Student: How does the starting minibinder sit on its target, the Cyclic-phosphate processing Receiver domain-containing protein?

The target sequence is: MSYDMFLDDERLPPTNRPGKPERDWVIVRSYQQAVDYIEENGFPRFISFDHDLGEAKETGYDFAKWLISQDIDKMWMPEDFDFYVHSQNPIGKLNIEKAFESYFNYLEMQSEKL

The starting binder is: QTLRQLILLYLRAKRMRRMVQAPAADDDDDDDDDDEGNTVLRRWRRRVRRRLGDDVPRRRYLRARRALEDYAREHPEHAAEIAAVLQAQ

A model of the two together, with the target as the first chain:
Amino acid sequence: MSYDMFLDDERLPPTNRPGKPERDWVIVRSYQQAVDYIEENGFPRFISFDHDLGEAKETGYDFAKWLISQDIDKMWMPEDFDFYVHSQNPIGKLNIEKAFESYFNYLEMQSEKL
Amino acid sequence: QTLRQLILLYLRAKRMRRMVQAPAADDDDDDDDDDEGNTVLRRWRRRVRRRLGDDVPRRRYLRARRALEDYAREHPEHAAEIAAVLQAQ
């Protein structure tokens, strides 16, 4: 079954948003919880990222990098995958967004060599 | 090229074609810059579709599929494995 993931050490995901789909949120509170959940349950269809995860060393950007590193060989990511960065940290938001954009550009460039 | 390399190329070409062609979850997408209505990946898909159209990803997929089929003819000991890969969703 597909699900949506909300990574945040503290907050709850939004609900009842006008004009937006309701998400099937699984809330994870740390990098390690997010990794463990995906290893057990598969890759979500949608992720909403925070960057700063309380006291932990790992950030939402570290999690984004982990997801990409796994997808290179496992090809987990659904073709209709999407994500949003709800973090108030503008550097963290940019880093996560650029990681995914660079990865998809890389995938396209590799396909051009076929 | 090894069988492993050909399988990965096939699976990547298959997914890339589908990623470029994936429909928006709702066709009523507004083009506002609000955060969830115009995500980085929605913008990426639009750019790639505009540049490549449907034909380029499809042709790359078919080329990768044919290479794997040719390998199966040349290496009958792998034909069952390759058939399973080609028929998986």
């Amino acid at each position: 079954m597909s699900y949506d993931m909300f990574l945040d050490d503290e907050r709850l995901p939004p609900t009842n948003r006008p004009g937006k789909p309701e998400r099937d949120w699984v809330i994870v509170r740390s990098y390690q919880q997010a990794v463990d959940y995906i290893e057990e349950n598969g890759f979500p269809r949608f992720i909403s990222f925070d960057h700063d995860l309380g006291e932990a060393k790992e950030t939402g950007y570290d999690f984004a990098k982990w997801l990409i590193s796994q997808d290179i060989d496992k090809m987990w990511m659904p073709e209709d995958f999407d994500f949003y960065v709800h973090s108030q940290n503008p550097i963290g938001k940019l880093n996560i967004e650029k990681a995914f954009e660079s990865y998809f550009n890389y995938l396209e460039m590799q396909s051009e060599k076929l | 090229q090894t069988l492993r390399q050909l399988i990965l190329l096939y699976l990547r070409a298959k997914r890339m074609r589908r990623m470029v062609q994936a429909p928006a979850a709702d066709d009523d997408d507004d083009d506002d810059d609000d955060d969830e209505g115009n995500t980085v990946l929605r913008r990426w898909r639009r750019r790639v579709r505009r540049r490549l159209g449907d034909d380029v990803p499809r042709r790359r997929y078919l080329r990768a599929r044919r290479a794997l089929e040719d390998y199966a003819r040349e290496h009958p000991e792998h034909a069952a494995e390759i058939a399973a890969v080609l028929q998986a969703q």

Tutor: Every structure and binding outcome here comes from a prediction model, not from measurement. The binder's first helix lies against target Met75, Phe104 and Leu107. Its second meets target Phe81 through Phe83 and the helix bearing Phe104, while its third reaches the target's C-terminal end. An acidic binder loop pairs with basic target residues.

Student: So that is our parent sequence. Round one is p.Arg42Asn, in the second helix, where arginine forms a salt bridge with target Asp82. Would the swap be a gain or a loss for binding?

Tutor: Neither one, by prediction, so the parent stays. Asn42 only grazes target Asp82, while binder Glu36 picks up a bridge to target Arg23. In this sequence, shifts elsewhere may cover the loss.

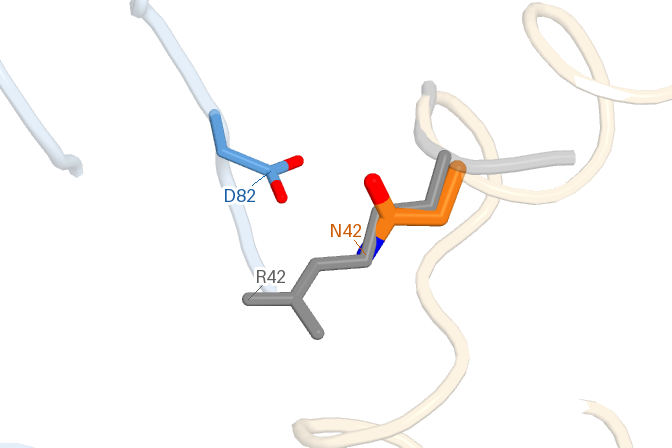
The p.Arg42Asn swap beside target Asp82, with the old side chain gray, the new one orange and the target blue. Throughout, dashed lines are the polar contacts of just the one model drawn; the discussion ignores those that don't recur across predictions.

Student: In the same helix, Trp44 rests on target Phe104 and hydrogen bonds to Asn105. Would p.Trp44Arg bind more weakly than the parent sequence, or more strongly?

Tutor: More weakly, the model predicts. Arg44 keeps both partners and adds a salt bridge to target Glu108. A flexible charged chain is probably a poor substitute for a broad aromatic ring against phenylalanine.

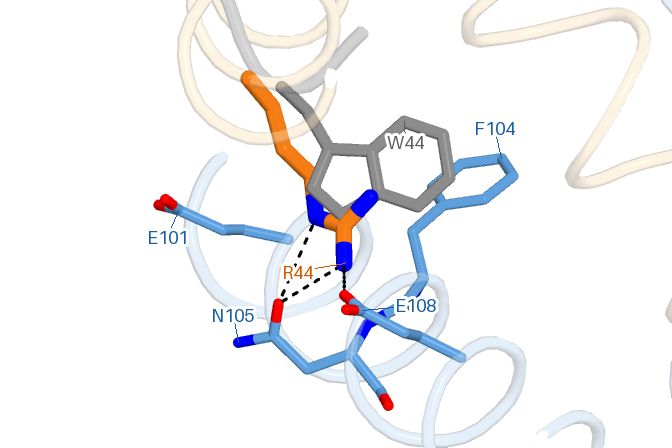
The p.Trp44Arg swap with target Glu101, Phe104, Asn105 and Glu108.

Student: Asp35, in the binder's loop, touches target Tyr84 and pairs with Lys93. Pick the word for p.Asp35Gly binding: stronger or weaker?

Tutor: Neither; it is computed as about equal, and the parent stays. Glycine gives up the salt bridge and hardly reaches target Tyr84, suggesting that this side chain contributes little.

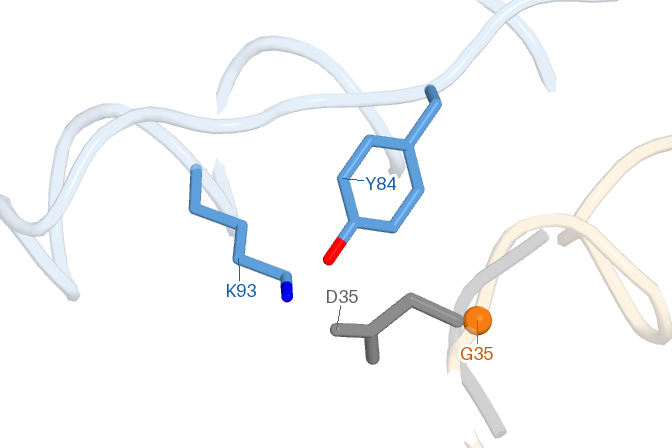
The p.Asp35Gly swap with target Tyr84 and Lys93.

Student: Arg15, in the first helix, bridges to target Asp71 and lies against Met75. Is p.Arg15Lys a gain or a loss?

Tutor: A predicted loss. Lysine retains both contacts and adds target Met77, but binder Arg45 loses its hydrogen bonds to the target backbone. Positive charge alone seems insufficient; arginine's broad, flat tip may matter.

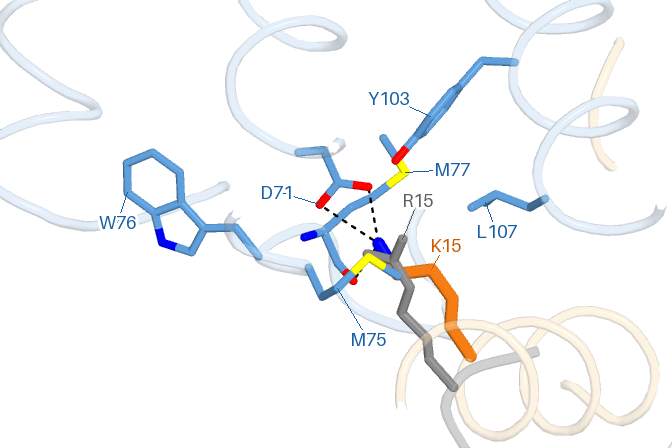
The p.Arg15Lys swap with target Asp71, Met75 and Met77.

Student: Back to binder Trp44, on target Phe104 and Asn105. Would p.Trp44Thr bind more weakly or more strongly?

Tutor: Far more weakly, according to the prediction. Threonine scarcely reaches target Phe104 and loses the bond to Asn105. Alongside the arginine result, this suggests the position needs bulk, preferably aromatic.

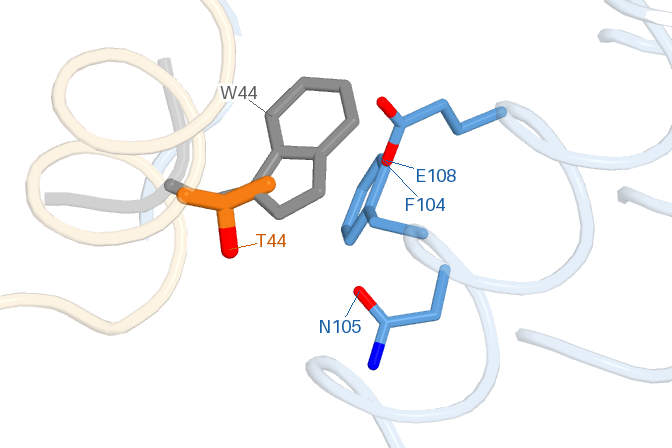
The p.Trp44Thr swap with target Phe104, Asn105 and Glu108.

Student: Arg51, further along the second helix, pairs with target Glu108 and Glu112. Which word fits p.Arg51Phe: stronger or weaker?

Tutor: Neither; modelled binding is about equal, so the starting design remains the parent. Phe51 finds no lasting partner, while binder Leu52 settles against target Glu108. Those salt bridges appear dispensable.

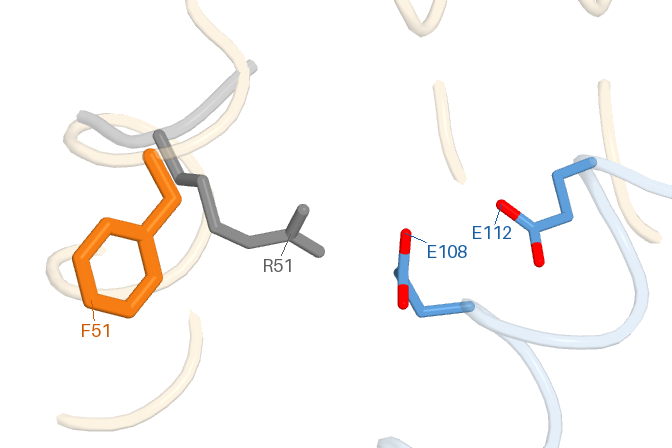
The p.Arg51Phe swap with target Glu108 and Glu112.

Student: Met16, in the first helix, nestles against target Leu107, Glu108 and Ser111. Would p.Met16Phe be a gain or a loss?

Tutor: A predicted gain, and it joins the parent sequence. Phe16 touches the same residues, but its larger, stiffer ring may fill that surface better. Nearby, binder Arg12 gains a salt bridge to target Asp73 and a hydrogen bond to Gln110.

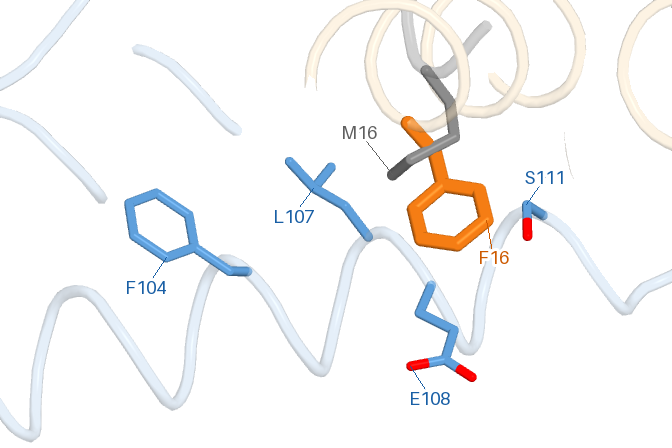
The p.Met16Phe swap with target Phe104, Leu107, Glu108 and Ser111.

Student: Binder Arg15 now bridges to target Asp71 and lies along Met75 and Met77, bonding to their backbones. Would p.Arg15Ile bind more weakly than this parent, or more strongly?

Tutor: More weakly, in the model. Isoleucine keeps only the packing against target Met75. Short and nonpolar, it cannot supply the polar links, which probably explains the drop.

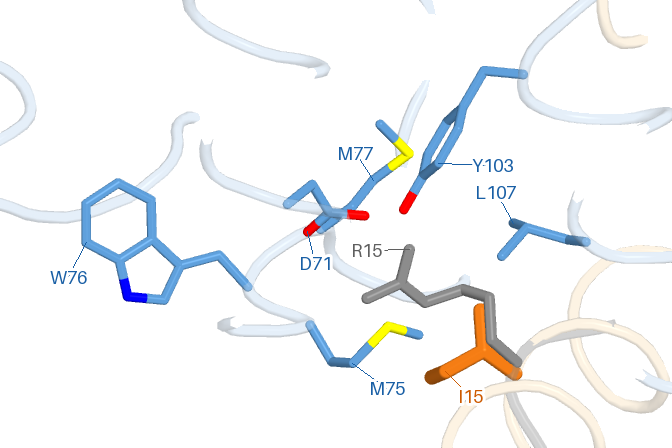
The p.Arg15Ile swap with target Asp71, Met75 and Met77.

Student: The next round is p.Asp35Glu, at the loop position touching target Tyr84 and Lys93. Stronger or weaker?

Tutor: Neither; the prediction is about level, and aspartate stays. Glutamate preserves both contacts and adds a hydrogen bond to target Tyr84. With glycine also tolerated, this position looks permissive.

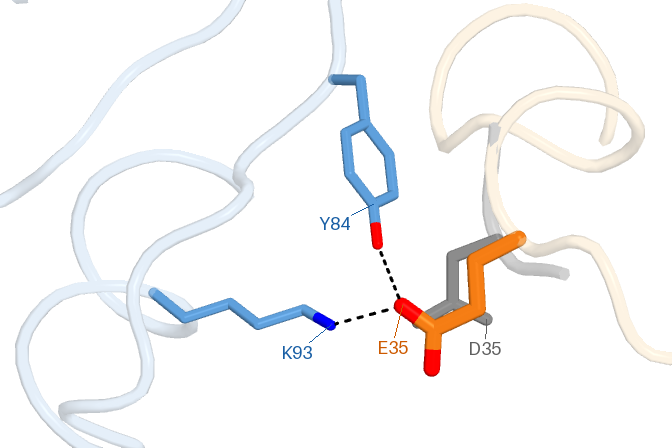
The p.Asp35Glu swap with target Tyr84 and Lys93.

Student: Arg60, in the third helix, hydrogen bonds to target Ser111 and bridges to Glu112. Is p.Arg60Met a gain or a loss?

Tutor: A loss, as modelled. Methionine still lies against both residues but makes neither polar link, and binder Arg12 loses its bridge to target Asp73. This acidic stretch of the target seems to need more than a long side chain.

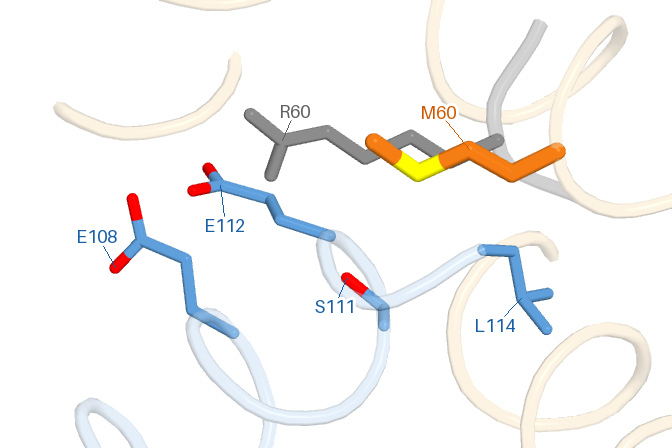
The p.Arg60Met swap with target Glu108, Ser111, Glu112 and Leu114.

Student: In this parent, binder Arg51 pairs with target Glu108. Would p.Arg51Glu weaken binding or strengthen it?

Tutor: Weaken it, the prediction says. Glu51 has no stable contact, binder Arg47 switches from target Glu101 to Glu108, and binder Arg60 loses its bridge to target Glu112. Since uncharged phenylalanine is tolerated in the earlier parent, repulsion from the target's glutamates is the likely trouble.

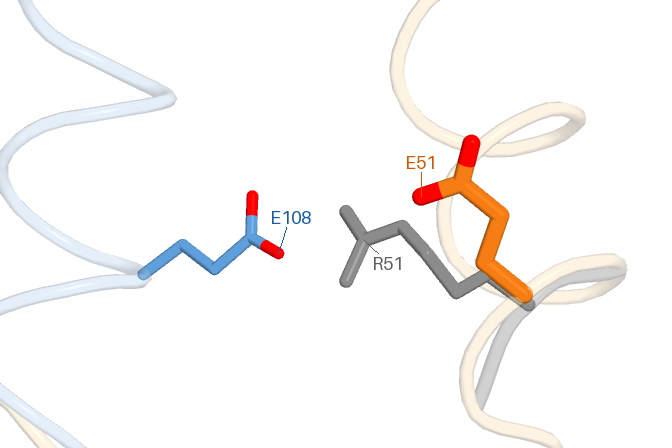
The p.Arg51Glu swap with target Glu108.

Student: Leu41, in the second helix, sits against target Asp82 and Phe104. Would p.Leu41Trp be a gain or a loss?

Tutor: A computed loss. Tryptophan adds contact with target Phe83 and a hydrogen bond to Asp82. However, binder Asp32, Asp35 and Thr39 lose polar links to target Lys20, Lys93 and Asp82, respectively. The extra bulk may dislodge the neighboring loop.

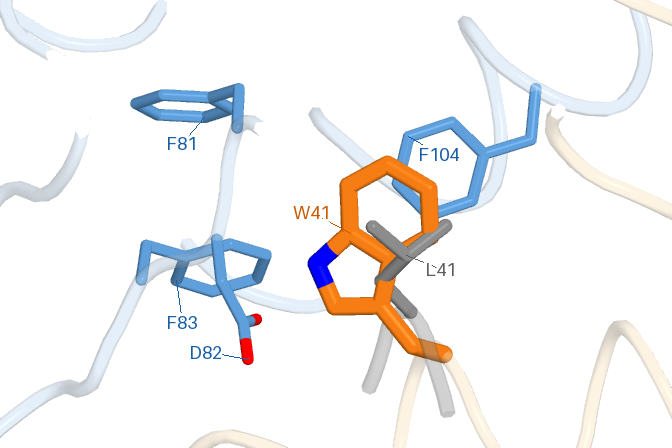
The p.Leu41Trp swap with target Phe81, Asp82, Phe83 and Phe104.

Student: Arg63, in the third helix, touches target Leu114 and bonds to its backbone. Choose a word for p.Arg63Phe: stronger or weaker?

Tutor: Neither; expected binding is about equal, and arginine stays. Phe63 makes no persistent contact. A hold on the target's very last residue may be worth little, as chain ends are often mobile.

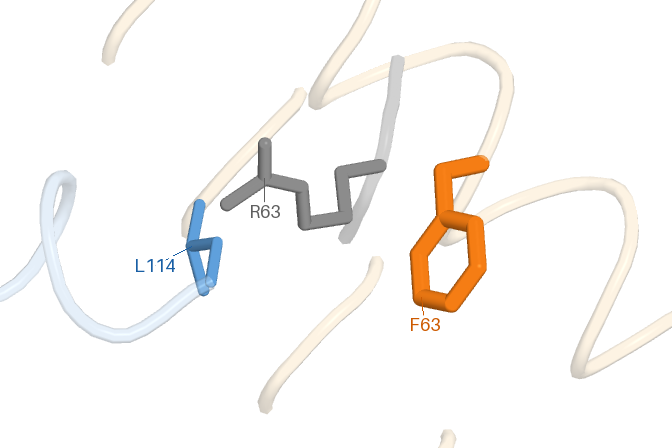
The p.Arg63Phe swap with target Leu114.

Student: Arg4, early in the first helix, forms a salt bridge with target Asp73. Is p.Arg4Glu a gain or a loss?

Tutor: Neither one in the prediction, so the parent is unchanged. Glu4 has no regular target partner. Near the binder's end, it may have room to turn away from the like charge.

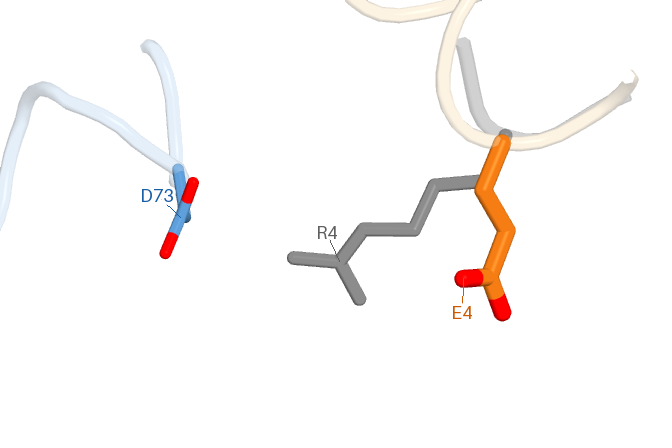
The p.Arg4Glu swap with target Asp73.

Student: Val40 begins the second helix, against target Phe83, Glu97 and Glu101. Would p.Val40His bind more weakly or more strongly?

Tutor: Much more weakly, by prediction. His40 bonds through its backbone to target Asp82 but loses Glu101, and the binder loop's bridges from Asp32 and Asp35 disappear. A larger, polar ring probably fits badly where compact valine sits snugly.

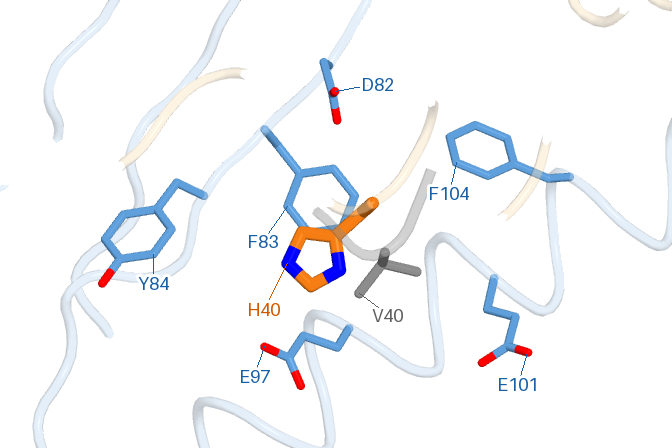
The p.Val40His swap with target Asp82, Phe83, Glu97 and Glu101.

Student: Ala64, in the third helix, just brushes target Leu114. Which describes p.Ala64Pro binding: stronger or weaker?

Tutor: Far weaker, as computed. The binder adopts a different pose, with Pro64 only skimming target Ile72, Tyr106 and Gln110. Proline lacks the backbone hydrogen that helices rely on, so it may distort this helix and upset the whole fit.

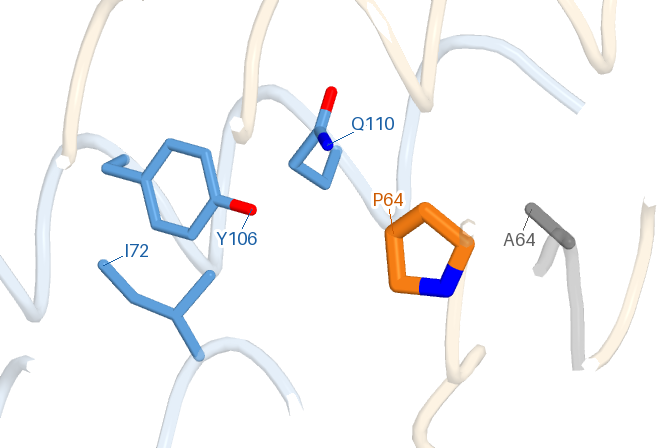
The p.Ala64Pro swap, with the old binder overlaid on the new pose, near target Ile72, Tyr106 and Gln110.

Student: Consider binder Arg15 again, with its target partners Asp71, Met75 and Met77. Would p.Arg15Tyr be a gain or a loss?

Tutor: Neither one, the model suggests, and arginine stays. Tyrosine hydrogen bonds to target Asp71 and the Met77 backbone while resting against Met75 and Leu107. Given lysine and isoleucine, the apparent requirement is a long side chain with a flat, hydrogen-bonding end, charged or not.

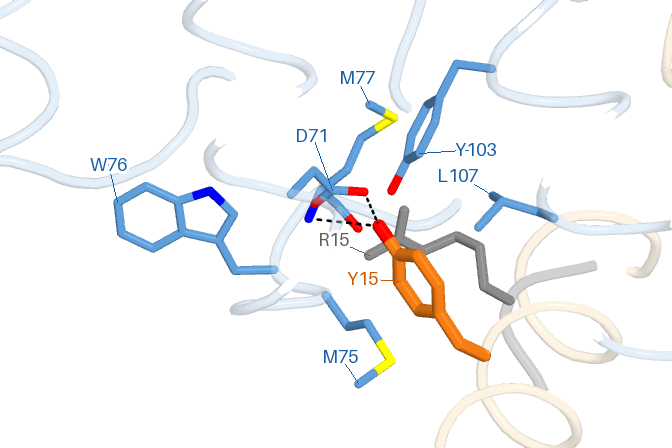
The p.Arg15Tyr swap with target Asp71, Met75, Met77 and Leu107.

Student: Leu9, in the first helix, leans on target Lys113 and Leu114. Would p.Leu9Asn bind more weakly or more strongly?

Tutor: More strongly, by prediction, so it enters the parent sequence. Asn9 touches only target Leu114. Binder Met19, Ala22 and Leu41 gain contacts with target Glu79, Asp80 and Phe81, while binder Arg12 sheds contacts. The binder may settle differently, but similar shifts accompany p.Arg63Phe without benefit, so the contacts leave this unexplained.

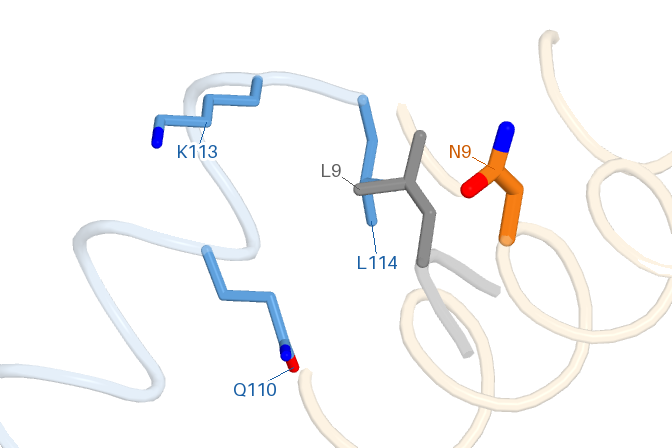
The p.Leu9Asn swap with target Gln110, Lys113 and Leu114.

Student: On this parent comes p.Arg42Asn again, with the binder's arginine still bridging to target Asp82. Pick the word: stronger or weaker?

Tutor: Weaker, in this prediction, so arginine stays. Asn42 makes a hydrogen bond to target Asp82 in place of the salt bridge. The swap is neutral in the starting design, so the bridge's worth seems to depend on the surrounding sequence.

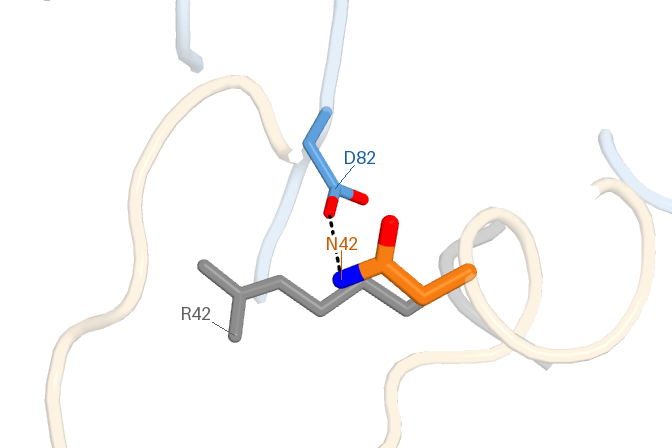
The p.Arg42Asn swap in the updated parent, with target Asp82.

Student: Which design comes out best overall?

Tutor: The one carrying p.Leu9Asn/p.Met16Phe. It is predicted to bind far better than the start, with a confidently modelled interface.

Its sequence is: QTLRQLILNYLRAKRFRRMVQAPAADDDDDDDDDDEGNTVLRRWRRRVRRRLGDDVPRRRYLRARRALEDYAREHPEHAAEIAAVLQAQ

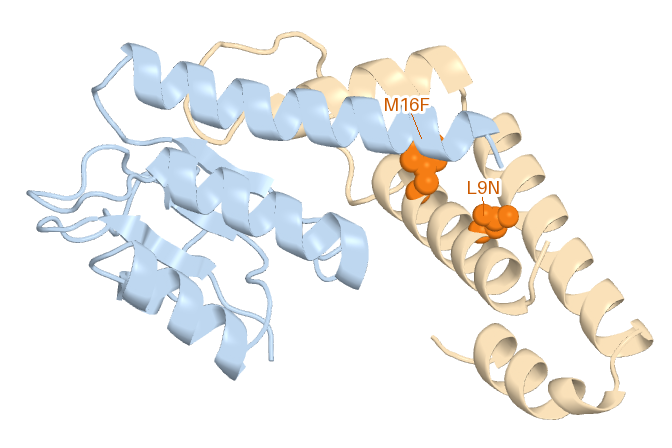
The final complex, with the target pale blue, the binder pale orange and the p.Leu9Asn/p.Met16Phe side chains as orange spheres.

Student: What does this target want from a binder, then?

Tutor: The predictions favor closely fitted nonpolar side chains around target Phe83, Phe104 and Leu107. On the binder, that means compact Val40, medium-sized Leu41 and the aromatic rings of Trp44 and Phe16.

Around that core, they favor arginine or tyrosine at binder position 15, reaching target Asp71, and binder Arg60 facing target Ser111 and Glu112. Binder Arg42 is worth keeping opposite target Asp82 in the final sequence, and asparagine is preferred to leucine at binder position 9, for unclear reasons. Binder positions 4, 35 and 63 tolerate the swaps tried.

Within the binder, the predictions argue against bulky rings at 40 or 41, a small or positively charged replacement at 44, lysine or isoleucine at 15, negative charge at 51, and proline at 64 in the third helix.